User: I have a nanobody and want to learn what improves it against its target, a GreA/GreB C-terminal domain-containing protein from Candidatus Wildermuthbacteria. The sequence may be one domain of it.
Target sequence: MEKVDNYTQNQSPVVDIGVKIEIEVNGEPQIWEIVGPGKSDILNGKISCTAPLIQCLLGRKRGEVVDSRIVGRSIKVTIRDILFSSGNMD
Starting nanobody: QVQLVESGGGLVQAGGSLRLSCAASGSSIRFYSMGWYRQAPGKERELVAAIDSAGVVIYYADSVKGRFTISRDNAKNTVYLQMNSLKPEDTAVYYCAASRLGSPTIYWGQGTQVTVSS

The two are predicted to dock like this:
């Protein structure tokens, strides 16, 4: 049985399912909780890991800047912070 | 606070098109994620389409993909739902909704009836 605290607590957080991200999209702030496929709830701040915005950020760390083209638009995304949104064992 | 007023609903034959509009006042929609929900008689309200404040996160329910298009025009403070290839099962009251960063509150319009006849 693997210990959760050995690896999760010893590594810098990355953009992934189960985190809350604080980002800037073309300079405007957004906050998203990243959820699994089919579980988006955009008006409640929940975005699927399959969304193009999240796909371009998966695995990246706080402070990274990503340039991407989404929905025919050039965007610059700055990752300002990554926070766990769930409790210890959730 | 943002106030939302829907328009553009009505009666249409199956296969037809309608364009719903949601005019916002009291605040700029630039700061809001916007959505369209619908509620048919005897059913729960369901999210149909949504678009984030930047216009780069867009959601559609599987039942409307390829037929409905959400868009926003921040200069006119208005959100649209273009509904093509309408089916009788699209019959519902359609509601505009808005949500802002840092608030759990969702703001709702009064709704507009869409009726699709066979």
Where does the nanobody sit?

Advisor: Mostly on a greasy strand surface with polar edges. Structures and binding effects alike are calculated here; no experiment backs them. Residues are numbered sequentially along each chain, not by an antibody scheme.

In the starting model, binder Arg30, in CDR1, forms a salt bridge with target Glu28. CDR2 does most of the work: Asp52 and Ser53 hydrogen-bond to target Gln30, Asp52 also packs against Trp32, Ala50 and Val57 reach Ile42, and Ala54, Val56 and Ile58 cover Val25, Ile70 and Val71. In CDR3, Ser99 and Ile106 meet Leu43, while Leu101 rests on Pro29 and Ile31.

User: Round one combines R30H, S33F, G35L and Y59F. What happens?

Advisor: Arg30 holds the salt bridge to target Glu28. Ser33, Gly35 and Tyr59 make only light contacts, around Trp32, Ile42, Leu43 and Ser40. With all four swaps, computed binding goes down sharply, so the start remains the running best. His30 has no steady partner, although Phe33 gains Gln30 and Trp32, Leu35 packs on Ile42 and Leu43, and Phe59 keeps Ser40. The whole pose shifts. Losing the salt bridge may contribute, but the four effects can't be separated.

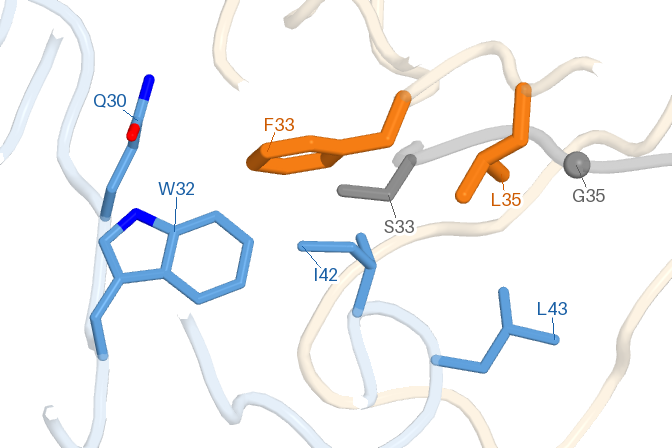
Close-up of S33F and G35L near target Gln30, Trp32, Ile42 and Leu43, with old side chains gray, new ones orange and target residues blue. Each close-up shows one of several predicted models, with close polar atoms joined by dashes; a bond that most other predictions lack is treated as absent in the text.

User: Back to the start, then. Now S28T, Y32H, S33V and S99K together?

Advisor: Ser28 and Tyr32 touch nothing steadily, Ser33 grazes Trp32, Ile42 and Leu43, and Ser99 packs on Leu43 and hydrogen-bonds to its backbone. Predicted affinity falls, and the start stays in place. Val33 packs on Ile42 and Leu43, and Lys99 keeps both of the old serine's contacts. The losses are elsewhere: Ala54 leaves Val25, and Leu101 trades Pro29 and Ile31 for Trp32. Those displaced contacts may explain the drop, but no single swap can be blamed.

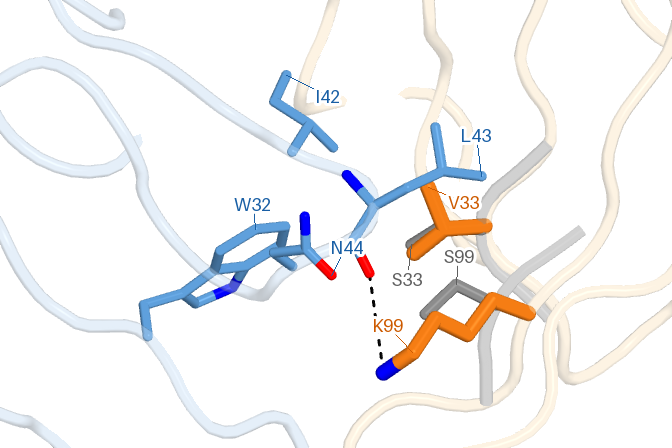
Close-up of S33V and S99K beside target Trp32, Ile42, Leu43 and Asn44.

User: What about R30Y with D52E? Glutamate at least keeps the negative charge.

Advisor: Arg30 pairs with target Glu28, while Asp52 hydrogen-bonds to Gln30 and packs on Trp32. Computed binding drops heavily, and the running best is unchanged. The model finds no placement reliable enough to read new contacts from. Tyrosine can't replace arginine's positive charge, which may matter here, but the pair doesn't show how much either swap costs.

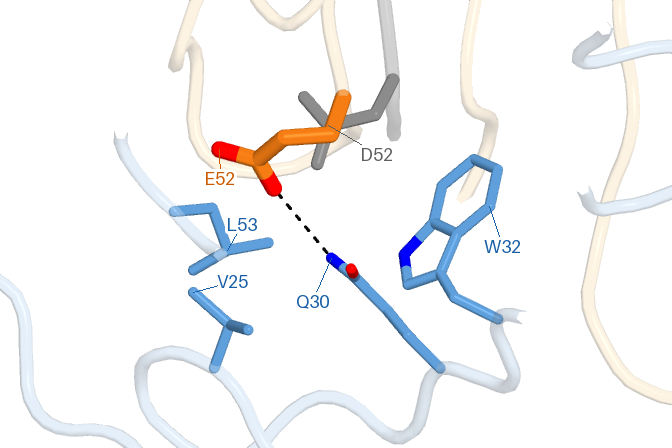
Close-up of D52E with target Val25, Gln30, Trp32 and Leu53.

User: Next is a single swap, I58M. Does the longer, more flexible side chain matter?

Advisor: Ile58 packs on target Val71 at the edge of CDR2. Predicted affinity is essentially unchanged, so the start is kept. Met58 makes only light contact with Ile42 and Val71. One greasy side chain replaces another, which probably accounts for the small effect.

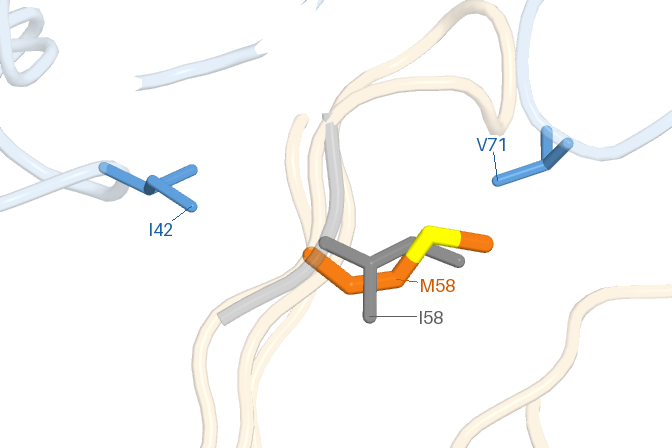
Close-up of I58M beside target Ile42 and Val71.

User: And D52Y with G55V?

Advisor: Asp52 has its hydrogen bond to target Gln30 and its packing on Trp32; Gly55 only brushes Val71 and Arg73. Computed binding falls a long way, and the start is still the running best. Again the modelled placement is too uncertain to interpret. Tyrosine lacks aspartate's charge and is much bulkier, a plausible problem, but Val55 arrived in the same round.

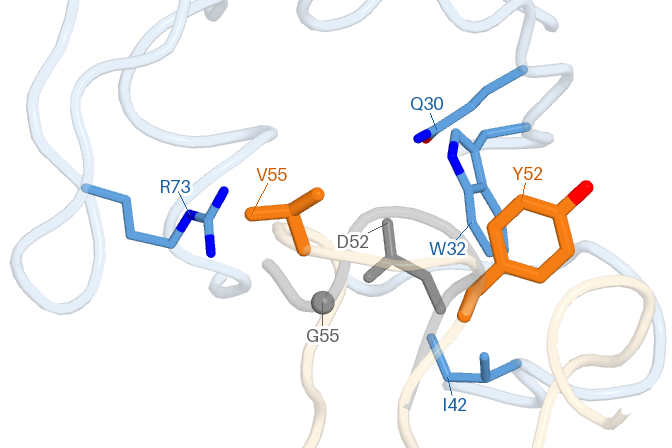
Close-up of D52Y and G55V with target Gln30, Trp32, Ile42 and Arg73.

User: S99T is a small change: one methyl group, same hydroxyl. Is it harmless?

Advisor: Ser99 packs on target Leu43 and hydrogen-bonds to its backbone. Predicted affinity goes down, clearly though not drastically, and the swap isn't carried forward. Thr99 retains both contacts, and Val56 even picks up Ile75. The contacts therefore don't explain the loss.

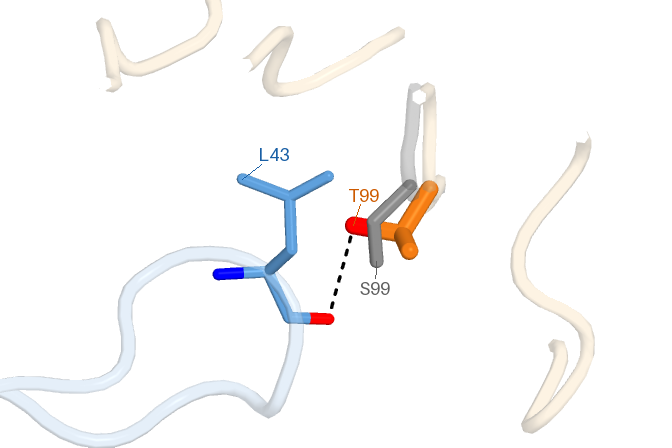
Close-up of S99T beside target Leu43.

User: Then S33F with A54V, adding bulk in both CDR1 and CDR2?

Advisor: Ser33 lightly touches target Trp32, Ile42 and Leu43. Ala54 packs on Val25, and its backbone hydrogen-bonds to Arg73. Computed binding goes down by a large margin, leaving the start in the lead. No dependable pose emerges, so there are no new contacts to report. Phe33 has now appeared in two poor combinations; its size may be awkward there, though it was never tested alone.

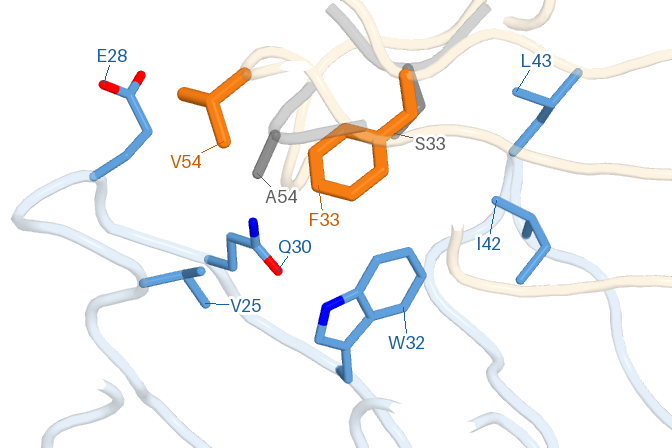
Close-up of S33F and A54V with target Val25, Glu28, Gln30, Trp32, Ile42 and Leu43.

User: How about G35L with V56T?

Advisor: Gly35 just grazes target Leu43, and Val56 packs on Ile70. Predicted affinity falls steeply; the running best doesn't change. The pose can't be trusted in detail. Threonine is more polar than valine, which may suit this greasy patch poorly, but Leu35 could equally be responsible.

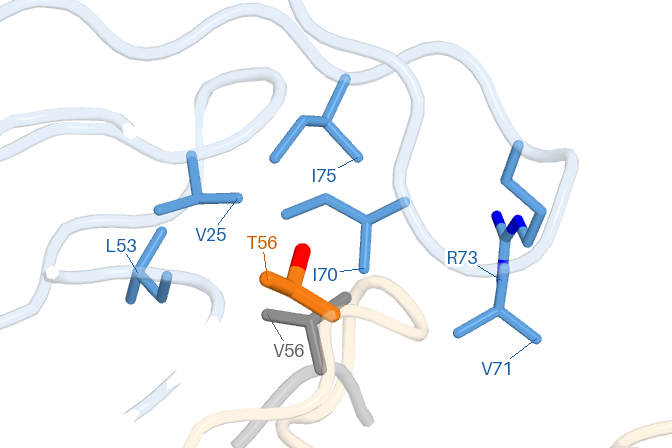
Close-up of V56T among target Val25, Leu53, Ile70, Val71, Arg73 and Ile75.

User: Same position, other direction: V56I alone.

Advisor: Val56 starts with one packing partner, target Ile70. Computed binding goes up, and this design becomes the running best. Ile56 keeps Ile70 and adds Val25, Leu53, Arg73 and Ile75, while neighboring Ala54 gives up Val25. The extra greasy bulk probably fills the patch better. As a lone swap, it can take the credit.

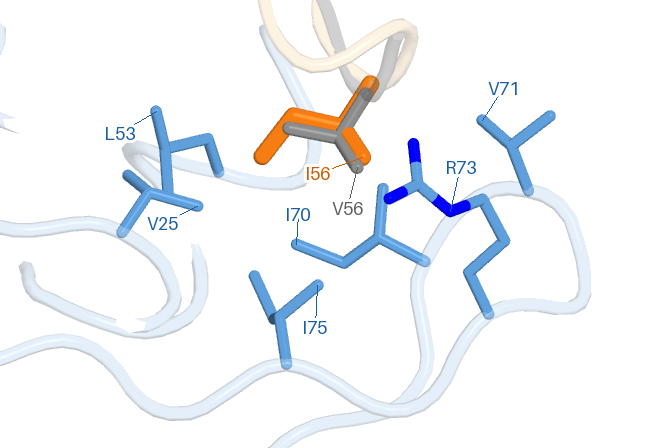
Close-up of V56I with target Val25, Leu53, Ile70, Val71, Arg73 and Ile75.

User: Keeping Ile56, would more grease help elsewhere? Try A50I and D52L.

Advisor: Ala50 packs on target Ile42; Asp52 hydrogen-bonds to Gln30 and packs on Trp32. Predicted affinity drops far below the running best, which stays put. No confident arrangement comes out of the model. Leucine can't make aspartate's side-chain hydrogen bond, a likely cost, but the bulkier Ile50 may also hurt.

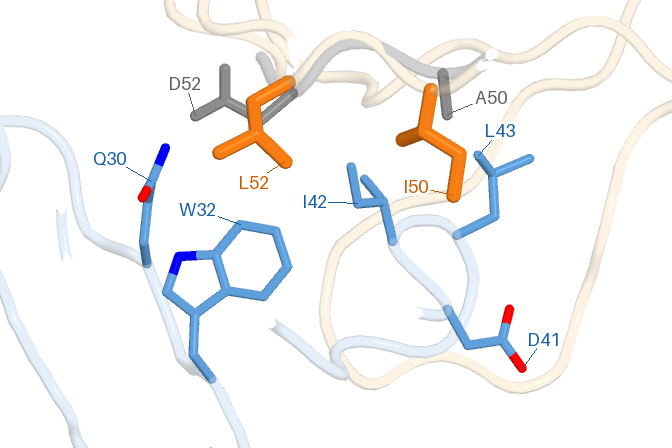
Close-up of A50I and D52L laid onto the earlier design's pose, near target Gln30, Trp32, Asp41, Ile42 and Leu43.

User: Now A54P by itself?

Advisor: Ala54 offers a backbone hydrogen bond to target Arg73. Computed binding declines severely, so alanine stays. Pro54 still makes that backbone bond, but Ile56 loses its packing on Ile70. Proline's rigidity may disturb the loop, which would fit the loss next door.

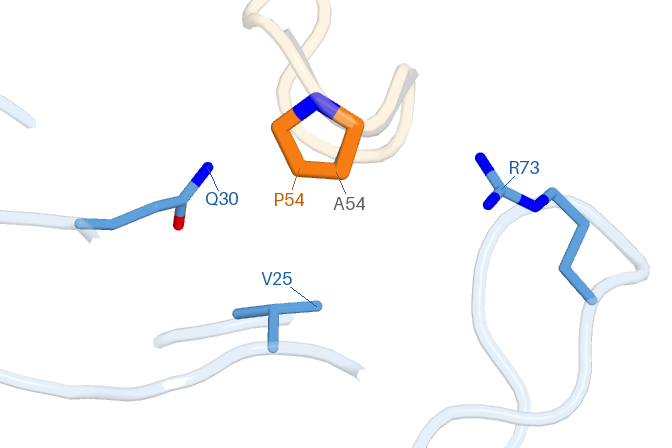
Close-up of A54P with target Val25, Gln30 and Arg73.

User: Val54 returns, this time with histidine in CDR1: S33H plus A54V.

Advisor: Ser33 only skims target Ile42 and Leu43, and Ala54 has just its backbone bond to Arg73. Predicted affinity rises, and both swaps join the running best. His33 packs on Trp32, Ile42 and Leu43. Val54 packs on Val25 and Glu28 while keeping the backbone bond, and Ser53 regains its hydrogen bond to Gln30. Tyr59 loses its contacts with Ser40 and Ile42. The added side-chain packing likely helps, but the two swaps share the credit.

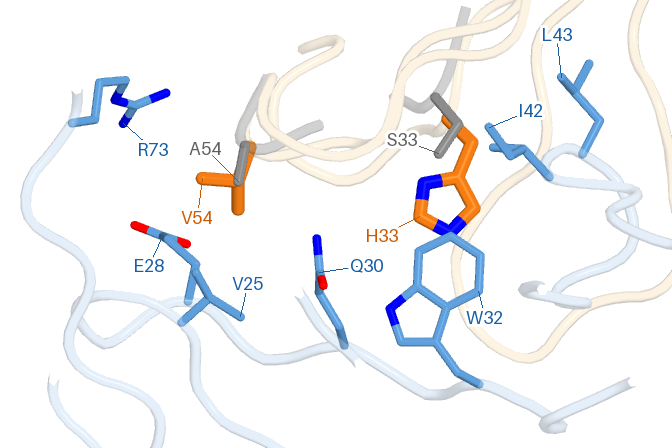
Close-up of S33H and A54V with target Val25, Glu28, Gln30, Trp32, Ile42, Leu43 and Arg73.

User: From there, A50G, D52Q, S99D and P104V in one go?

Advisor: Ala50 packs on target Ile42, Asp52 serves Gln30 and Trp32, and Ser99 holds Leu43 and its backbone. Pro104 has no steady contact. Computed binding plunges, and the running best survives intact. The model can't place this variant reliably. Three contacting residues change at once, including Asp52, whose charge glutamine lacks, so the cause stays open.

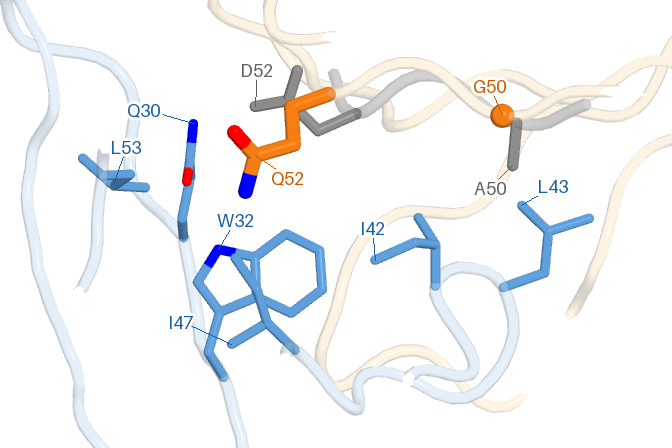
Close-up of A50G and D52Q with target Gln30, Trp32, Ile42, Leu43, Ile47 and Leu53.

User: I106Y alone? It trades a greasy side chain for an aromatic one with a hydroxyl.

Advisor: Ile106 packs on target Leu43. Predicted affinity holds level, so Ile106 remains for now. Tyr106 keeps Leu43 and gains a hydrogen bond to Asn44. That bond looks useful, yet it brings no computed gain here, and the contacts don't say why.

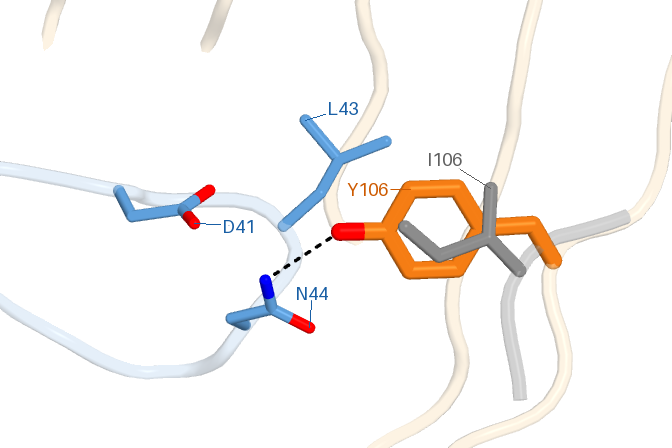
Close-up of I106Y with target Asp41, Leu43 and Asn44.

User: Is His33 replaceable by something greasier? H33I, along with I58T.

Advisor: His33 packs on target Trp32, Ile42 and Leu43; Ile58 lightly touches Ile42. Computed binding goes down, and neither swap is kept. Ile33 holds the same three partners, and Thr58 still brushes Ile42. Tyr37 gains Leu43 and Tyr59 gains Ile42, but Ile106 loses Leu43. That loss may matter, though the contacts at the swapped positions explain little.

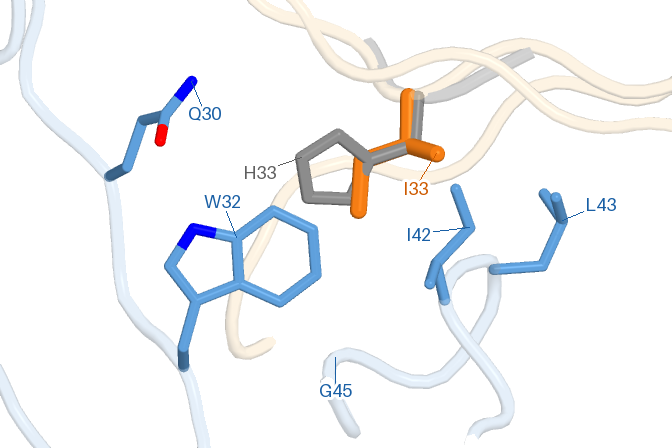
Close-up of H33I with target Gln30, Trp32, Ile42, Leu43 and Gly45.

User: Some familiar swaps come together now: I58M, S99K, L101I and I106Y.

Advisor: Ile58 barely meets target Ile42. Ser99 packs on Leu43 and bonds to its backbone, Leu101 covers Pro29 and Gln30, and Ile106 packs on Leu43. Predicted affinity rises, and all four swaps enter the running best. Lys99 and Tyr106 both pack on Leu43 and hydrogen-bond to Asn44. Ile101 keeps Gln30 and exchanges Pro29 for Ile31, while Met58 still has only light contact. The new polar contacts at Asn44 may help. Met58 and Tyr106 were each neutral alone in earlier designs, so the gain may depend on Lys99, Ile101 or the combination.

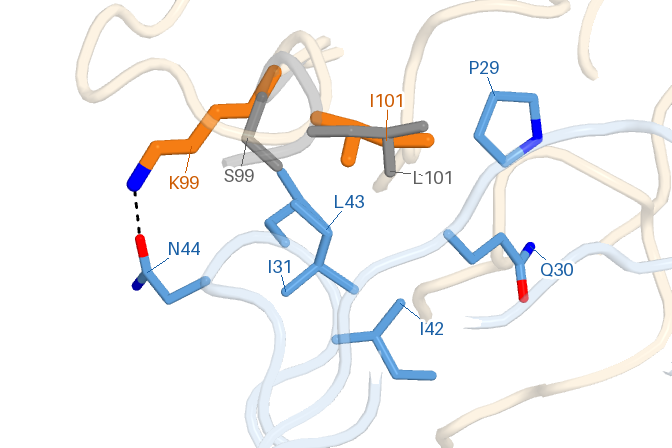
Close-up of S99K and L101I with target Pro29, Gln30, Ile31, Ile42, Leu43 and Asn44.

User: With those in place, A50S and S53T?

Advisor: Ala50 packs on target Ile42, and Ser53 hydrogen-bonds to Gln30. Computed binding stays about where it was, so neither swap is adopted. Ser50 and Thr53 preserve those contacts. Phe31 gains Pro29, and Ile101 moves from Ile31 to Pro29. Small replaces small and hydroxyl replaces hydroxyl, which probably explains the tolerance.

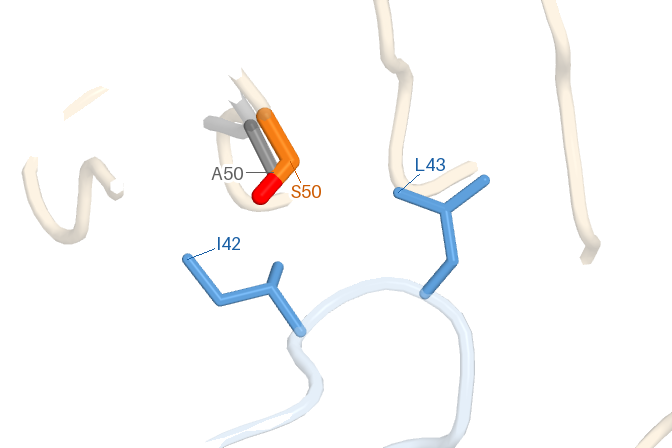
Close-up of A50S with target Ile42 and Leu43.

User: A bolder set: I56M, V57W, I101V and Y106G.

Advisor: Ile56 packs on target Leu53, Ile70, Val71 and Ile75; Val57 on Ile42, Ile47 and Leu53; Ile101 on Gln30 and Ile31. Tyr106 meets Leu43 and Asn44. Predicted affinity collapses relative to the running best, which stands. Met56 keeps only Ile75 and adds Arg73, Val101 loses Ile31, and Gly106 touches nothing steadily. Trp57 retains all its partners. The backbone bond to Arg73 passes from Val54 to Gly55, and Tyr37 gains Leu43. Glycine has no side chain to replace tyrosine's contacts, a likely part of the loss, but the shares can't be divided.

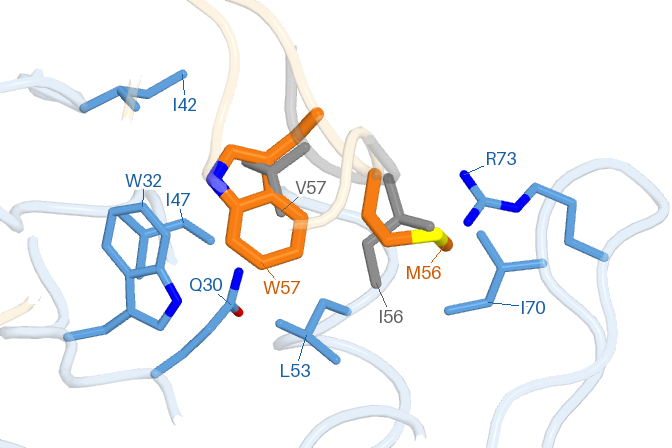
Close-up of I56M and V57W with target Gln30, Trp32, Ile42, Ile47, Leu53, Ile70 and Arg73.

User: And D52S with Y59F?

Advisor: Asp52 hydrogen-bonds to target Gln30 and packs on Trp32, while Tyr59 lightly touches Ser40 and Ile42. Computed binding goes down greatly, and both original residues stay. Ser52 keeps Trp32 but loses Gln30; Phe59 packs more firmly on Ile42. The missing hydrogen bond is a plausible cause, though Phe59 came along too.

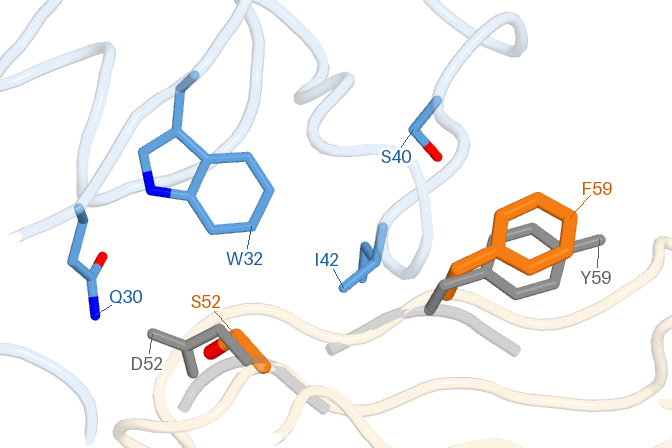
Close-up of D52S and Y59F with target Gln30, Trp32, Ser40 and Ile42.

User: Which design comes out on top overall?

Advisor: The one carrying S33H, A54V, V56I, I58M, S99K, L101I and I106Y. Its computed binding is far above the start's, and its interface is modelled with confidence.
Best design: QVQLVESGGGLVQAGGSLRLSCAASGSSIRFYHMGWYRQAPGKERELVAAIDSVGIVMYYADSVKGRFTISRDNAKNTVYLQMNSLKPEDTAVYYCAAKRIGSPTYYWGQGTQVTVSS

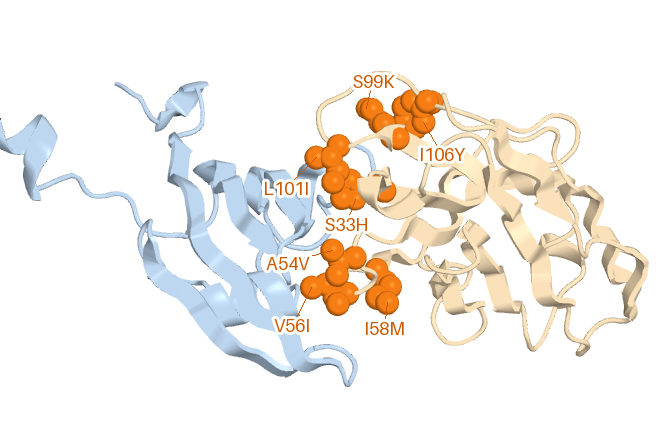
The whole final complex, with the target pale blue, the binder pale orange and the side chains that differ from the start as orange spheres.

User: So what does this target want from a binder?

Advisor: The predictions favor a greasy CDR2 center framed by polar contacts. Position 56 gives the clearest lesson: isoleucine beats valine on its own, filling the patch around target Leu53, Ile70 and Ile75, while threonine and methionine appear only in losing combinations. Val57 sits alongside, on Ile42, Ile47 and Leu53. At 54, valine does well beside His33 but not beside Phe33, and proline alone is costly.

For the polar frame, the predictions favor keeping Arg30 opposite target Glu28 and Asp52 on Gln30 and Trp32. Every round that changes either one loses heavily, though always with other swaps present. Position 53 wants a hydroxyl for Gln30, and position 50 a small side chain against Ile42: alanine and serine serve equally, while isoleucine and glycine appear only in poor sets.

In CDR1, His33 is the best choice seen, with phenylalanine, valine and isoleucine all in losing groups. In CDR3, Lys99 and Tyr106 suit Leu43 and Asn44, and Ile101 suits Gln30 and Ile31, but as part of a winning set rather than as proven single gains. Lysine at 99 also appears in a losing group, and threonine there loses alone. Position 58 is forgiving between isoleucine and methionine.

What to avoid, on these predictions: giving up the charges at 30 and 52, proline at 54, and bulk at 35, where leucine features only in steep losses. The paired swaps would need testing singly before those warnings become firm.